Scientist: The target is a bacterial HTH gntR-type domain-containing protein.

Target sequence: MTTSRKSQCLDAIRHQILSLALPPGSDLDEAKLGAEFGMSRTPLREVLQKLAGEGFVNITQNKGAKVVSMDMAMMRSFFQTAPLIYANIARLACENRSLPQLKALKISQQHFKMATRNNDSAQAAMHNHQFHHIIGDMSQNCYLIPSLQRMLIDHTRLSQTFYRPASPAESALVRQACEQHDQMIAAIENRHAEVAVDLTLQHWALSQDRMERFVRPDPLPVELASPKETANAI

Starting minibinder: GVEEVIEELKEAIKKKDFQAVLYIFYQMKKSFAEAGEYELVEKVRDALEKVANKLEDKEVKMLVLYIAFFGFA

Backbone model:
């Protein structure tokens, strides 16, 4: 299937950001990008505007585009918010997934397994990104999907170190993540929402046993306050 | 070298520049893991743990240790 030059440029920049080939907070060299993709200024600016709308870059007038940062405040917000978003995405995926989406998820998992077996750490992280992206789409929730996609930018950049194990213990964690993916697929296939939520929370906290020696920000509640309680507080 | 990486990480931590901490640690881990130099990764981790244990800011400590030891699946 043939893709447009703009689409190829978009995908390439997304990949470079997610893979850390373009570091967080770095300036994008628009002249270099235009030359690399054979694009004049106008179509390149359209690409950058779309990336900005997706949360990959920030555009400031007179200063150009920068890769979205990972500063302390953003990391705090990510760790506070992730279980809320991922758990509710998983719950809705069980209810709303289609059979074509389930097939795509299984194919994504096959690619992930291949990458880990081949010690292709970069591809493992990228297939992990696609795996969670597909689950997000299964939720069919127009508010949660964009929120998950924005979080996956930070998630995938953080995962680059996880999928490069440097010890037998870290290799075991990668295998456990892979097993949890298989269990999540089964829970979604069988529409077992509470199992999918629990697996998602376990997956999010996979390294948590080692983190118990250290303080971390409290996450936001997975279950939102009831409308009755919220109305009374206002 | 390893000592240069450790000093760069210490400077980034002092500035609370955690995207720099992540990027430097990632580049070190990628380079040393690809070369099979796992002992050097552990040396950097040990240095970061010592720095983090002396930090008074618990949130900064947690983020540094998260990058050094855990990563995210």

Colleague: All structures and binding outcomes here are computed, not measured.

Scientist: Does F25->S/Y66->L in the binder weaken binding?

Colleague: No, predicted binding looks unaffected. Binder position 25 only grazes target T161 with either side chain. On helix 4, leucine rests against target F79 and M211 as tyrosine does, suggesting that this greasy patch does not require a ring. The starting design remains the incumbent, our best so far.

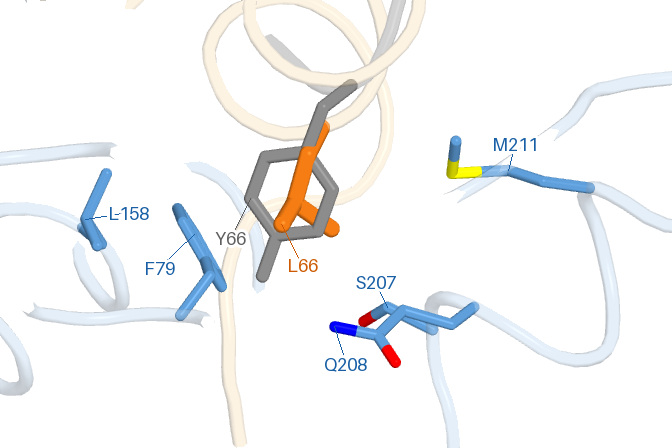
Y66->L near target F79 and M211, with the old side chain gray, the new one orange and target residues blue. These views use one predicted model apiece and draw its polar contacts as dashes; a bond that most other predictions lack is treated as absent in the text.

Scientist: What does R45->E/F70->G/F72->P do to affinity for the target?

Colleague: It reduces predicted affinity. The binder loses its salt bridge from R45 to target E170, and glycine gives up F70's packing against target S207, R210 and M211. P72 still meets target H155, L158 and W204, but the binder sits differently, and no single substitution can be blamed.

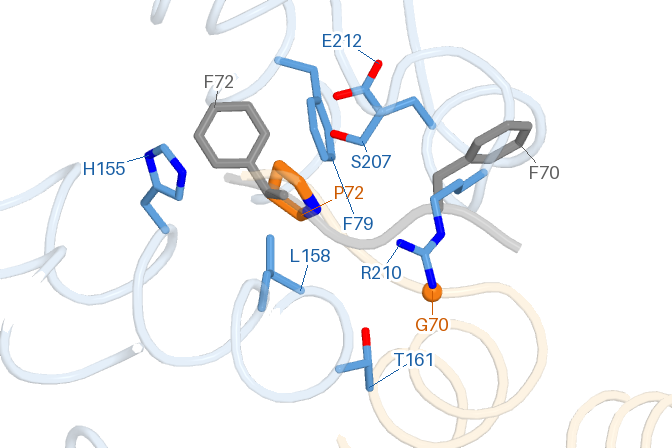
F72->P and F70->G, with target H155, L158, S207 and R210.

Scientist: Does F72->I leave binding intact?

Colleague: Yes, essentially untouched in the model. In the binder's terminal loop, isoleucine keeps target F78, H155, L158 and W204, exchanging Y86 for F79. A branched hydrophobic side chain apparently serves this largely aromatic pocket about as well. The incumbent stays.

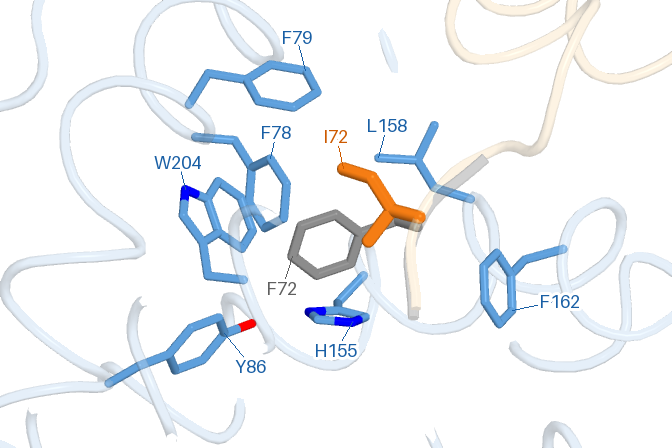
F72->I among target F78, F79, Y86, H155, L158 and W204.

Scientist: Does K30->E weaken binding?

Colleague: Yes, predicted binding falls sharply. The helix 2 lysine hardly reaches target R164, whereas glutamate forms a salt bridge with it, and binder Y26 loses contact with target T161. These changes do not explain so large a drop, but they show that a new charge pair guarantees nothing.

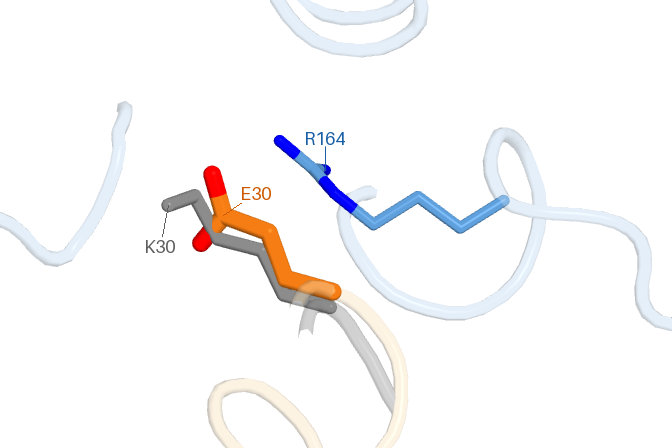
K30->E beside target R164.

Scientist: What does L22->F do to affinity?

Colleague: It raises predicted affinity. From helix 2, leucine reaches only target M70, while phenylalanine also meets L20, R157 and L158. The larger ring probably fills hydrophobic space that leucine leaves open. Nearby, binder Y23 gains target P24 and binder Y26 loses target R164. This mutant becomes the incumbent.

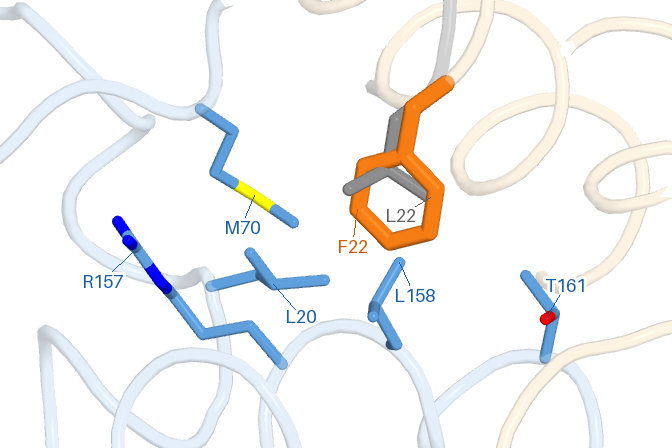
L22->F with target L20, M70, R157 and L158.

Scientist: Does Y66->K leave binding intact?

Colleague: Yes, computed binding is about level with the incumbent's. Lysine lies against the same target F79 and M211, presumably using the hydrocarbon stretch of its side chain in place of the ring. Y66 is retained.

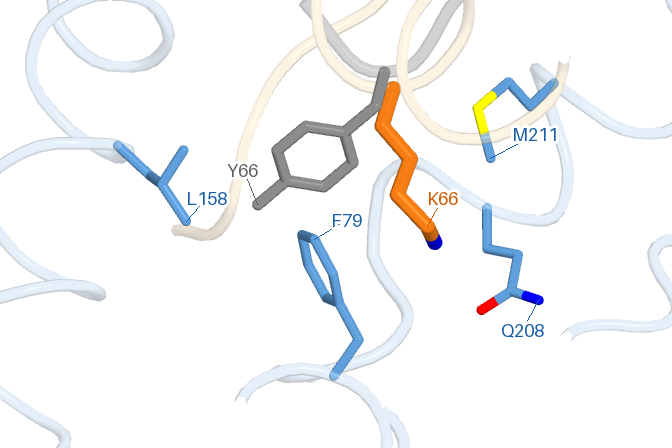
Y66->K beside target F79 and M211.

Scientist: Does M62->R/Y66->F/F72->P weaken binding?

Colleague: No, the prediction hardly moves. Arginine at binder position 62 trades target M211 and V215 for F214, and F66 keeps tyrosine's partners. P72 holds target H155 and L158 but gives up F78, F79 and W204. New contacts may compensate: binder Y26 meets target R164, and the backbone of binder A73 hydrogen-bonds to target Y163. The incumbent is unchanged.

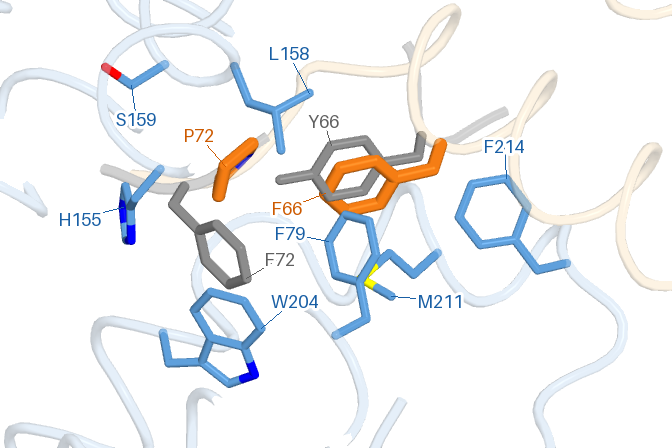
F72->P and Y66->F, with target F79, H155, L158 and M211.

Scientist: What happens to affinity with F22->L/R45->E/E59->V?

Colleague: It is predicted to drop steeply. Leucine at binder position 22 is back to touching only target M70. E45 puts a negative charge near target E170, where arginine makes a salt bridge, and V59 cannot replace glutamate's bridge to target R76. Each is a plausible cost, though their shares are unknown.

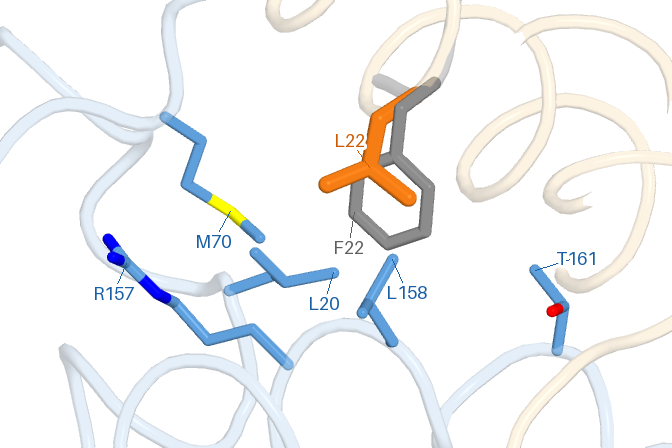
F22->L with target L20, M70, R157 and L158.

Scientist: Does Y26->R/R45->K/F72->R leave binding intact?

Colleague: No, it severely impairs predicted binding. The mutant cannot be placed reliably on the target, so there are no new contacts to read. In the incumbent, Y26 hydrogen-bonds to the backbone of target S19 and lies against L20, Q160 and T161, while binder F72 occupies the aromatic pocket. Charged arginines may suit those sites poorly, but lysine at 45, despite keeping its charge, could also contribute.

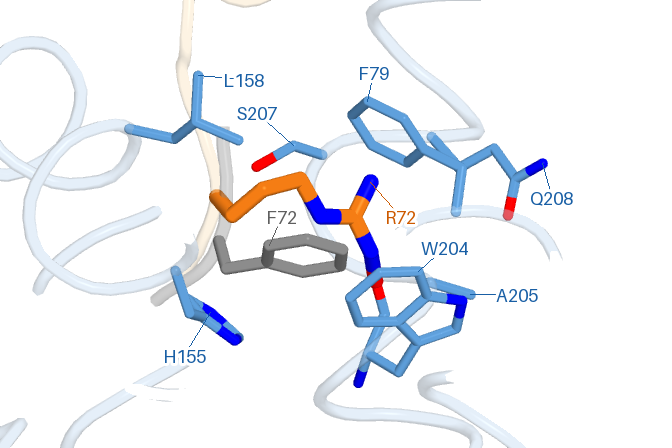
F72->R with target F79, H155, L158 and W204.

Scientist: Does A33->V/F72->P weaken binding?

Colleague: No, it strengthens modelled binding. On helix 2, alanine has no lasting contact, whereas valine reaches target A166. Proline again leaves target F78, F79 and W204, keeping H155 and L158 and adding S159. Valine's extra hydrophobic contact may help, but neither substitution is tested alone. Both pass into the new incumbent.

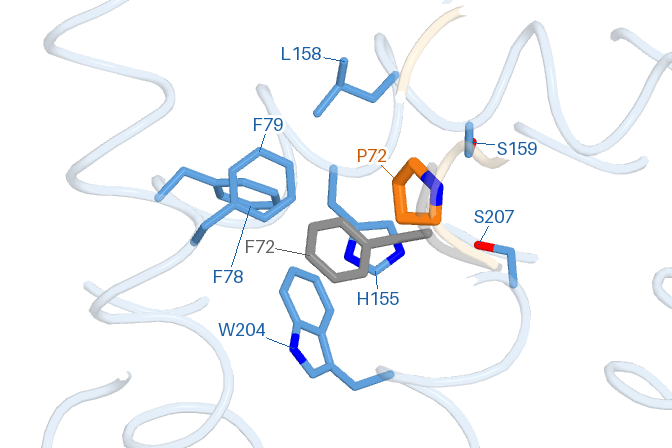
F72->P near target H155, L158 and S159.

Scientist: What does K16->E/F70->I do to affinity?

Colleague: It leaves predicted affinity about where it is. Binder loop position 16 only skims target M72 with either charge. I70 keeps target S207, loses R210, gains F162, E170 and L173, and makes backbone hydrogen bonds to T161 and F162. Binder F69 takes over target R210. The added contacts bring no evident benefit, so the incumbent stands.

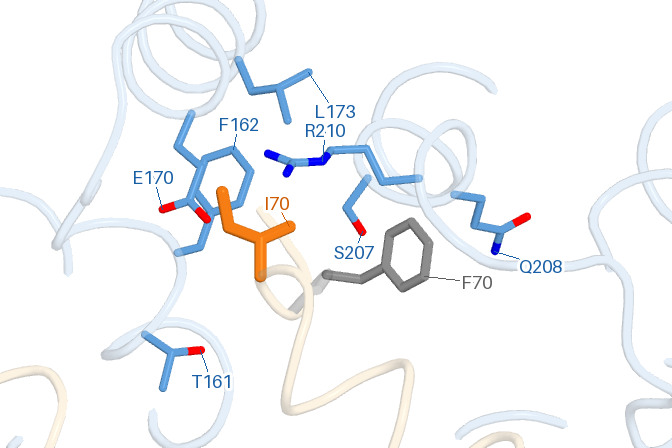
F70->I among target T161, F162, E170, L173 and S207.

Scientist: Does E59->R/L63->F/P72->V leave binding intact?

Colleague: Yes, it is expected to be much the same. R59 replaces a salt bridge to target R76 with a like-charge pairing. F63 keeps target M72 and swaps F79 for M75 and V215, while binder V72 picks up target F79 in place of S159. Binder F18 loses target M75 and L158. Either new packing offsets the losses or that bridge matters little. Nothing is carried forward.

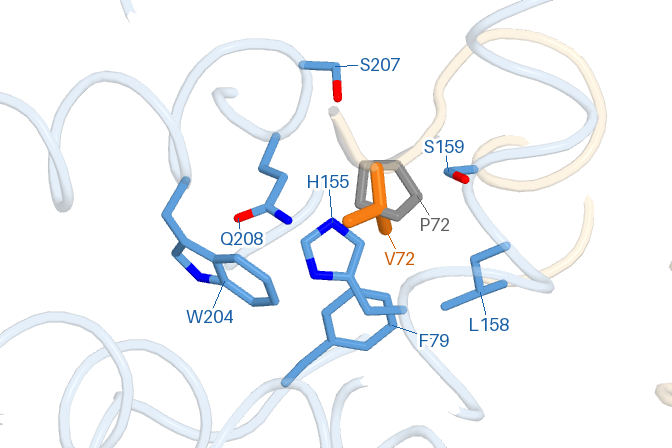
P72->V near target F79, H155 and L158.

Scientist: Does F18->M/R45->Q/F70->G weaken binding?

Colleague: No, predicted binding is stronger. On helix 2, M18 keeps target M72 and M75 but not L158. On helix 3, Q45 replaces the salt bridge to target E170 with a hydrogen bond. G70 sheds the ring's packing against target S207 and R210, while binder L63 gains target M75 and binder A73 gains target H203. Flexible methionine and glycine may let their neighbours settle, though the credit cannot be divided. This becomes the incumbent.

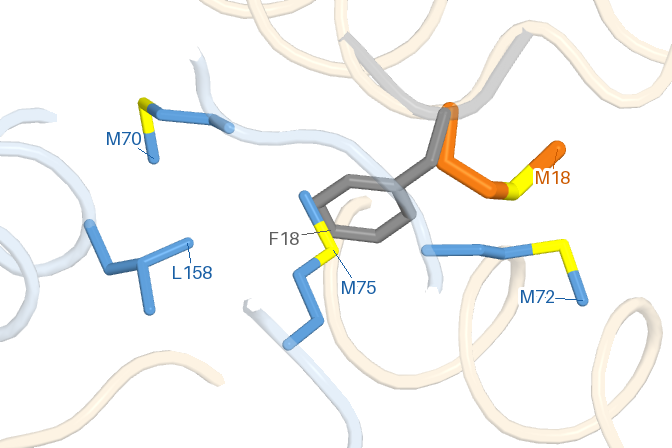
F18->M with target M70, M72, M75 and L158.

Scientist: What does L63->I/I67->E do to affinity?

Colleague: It greatly reduces computed affinity. Binder position 63 leaves target M72, M75 and F79 for P24, and position 67 goes from brushing target T161 to a salt bridge with R164. The binder shifts, so its M18 loses both target methionines and its Q19 loses the hydrogen bond to target P24. The new charge, the altered branching or both may unseat helix 4.

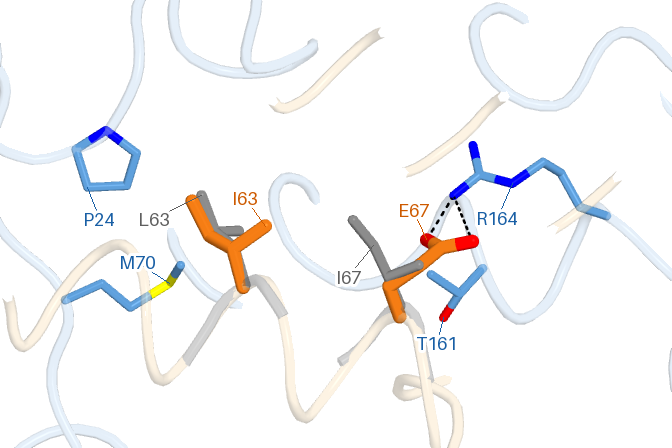
L63->I and I67->E near target P24, M70, T161 and R164, with the old binder laid onto the new pose.

Scientist: Does I67->V leave binding intact?

Colleague: Yes, essentially untouched in the prediction. Both side chains make only glancing contact with target T161, so trimming a carbon plausibly costs little, although binder M62 loses target M211. The incumbent keeps I67.

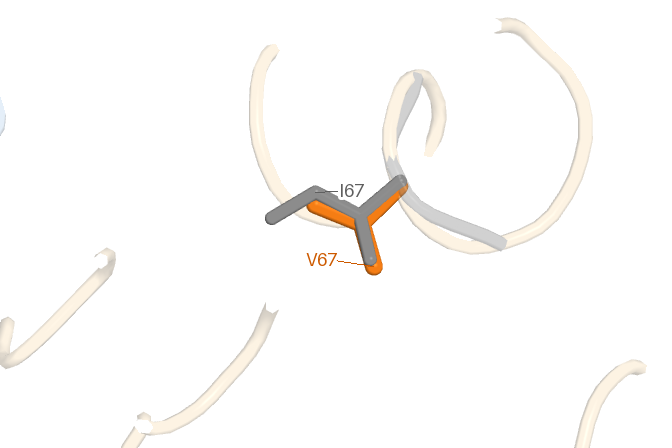
I67->V, with no target residue close enough to draw.

Scientist: Which design is best overall?

Colleague: The incumbent, carrying F18->M/L22->F/A33->V/R45->Q/F70->G/F72->P. It is predicted to bind far better than the start, with a confidently modelled interface.

Its sequence: GVEEVIEELKEAIKKKDMQAVFYIFYQMKKSFVEAGEYELVEKVQDALEKVANKLEDKEVKMLVLYIAFGGPA

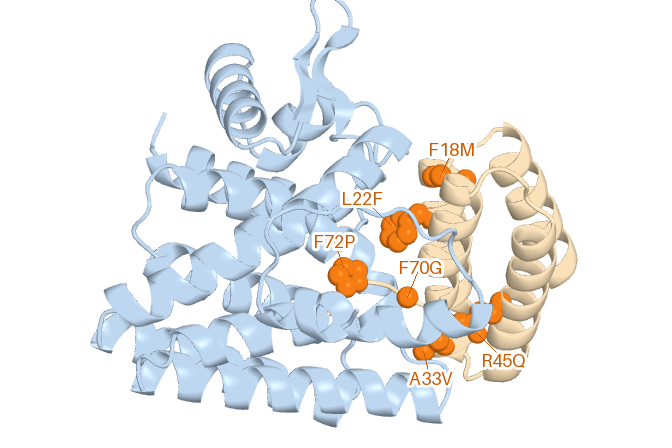
The final complex, with the target pale blue, the binder pale orange and side chains that differ from the start as orange spheres.

Scientist: So what does this target want from a binder?

Colleague: The predictions favor hydrophobic packing from helices 2 and 4. The clearest preference is phenylalanine over leucine at binder position 22, against target L20, M70, R157 and L158. The best design also covers target M72 and M75 with its M18 and L63, reaches target A166 with V33, and hydrogen-bonds to the target backbone through Q19, Y26 and K29, though none of these is tested alone.

Facing target E170, binder position 45 accommodates the hydrogen-bond donors arginine and glutamine. Position 66 accepts aromatic rings, leucine or lysine, position 70 can do without bulk in some combinations, and position 72 takes nonpolar residues from proline to phenylalanine.

The predictions argue against glutamate at binder position 30. Less certainly, since they appear only in combinations, they also disfavor glutamate at 45 or 67, isoleucine at 63, lysine at 45 and arginine at 26 or 72. Both mutants that add a salt bridge to target R164 are predicted to bind far worse, so preserving the existing packing looks safer than pursuing that charge.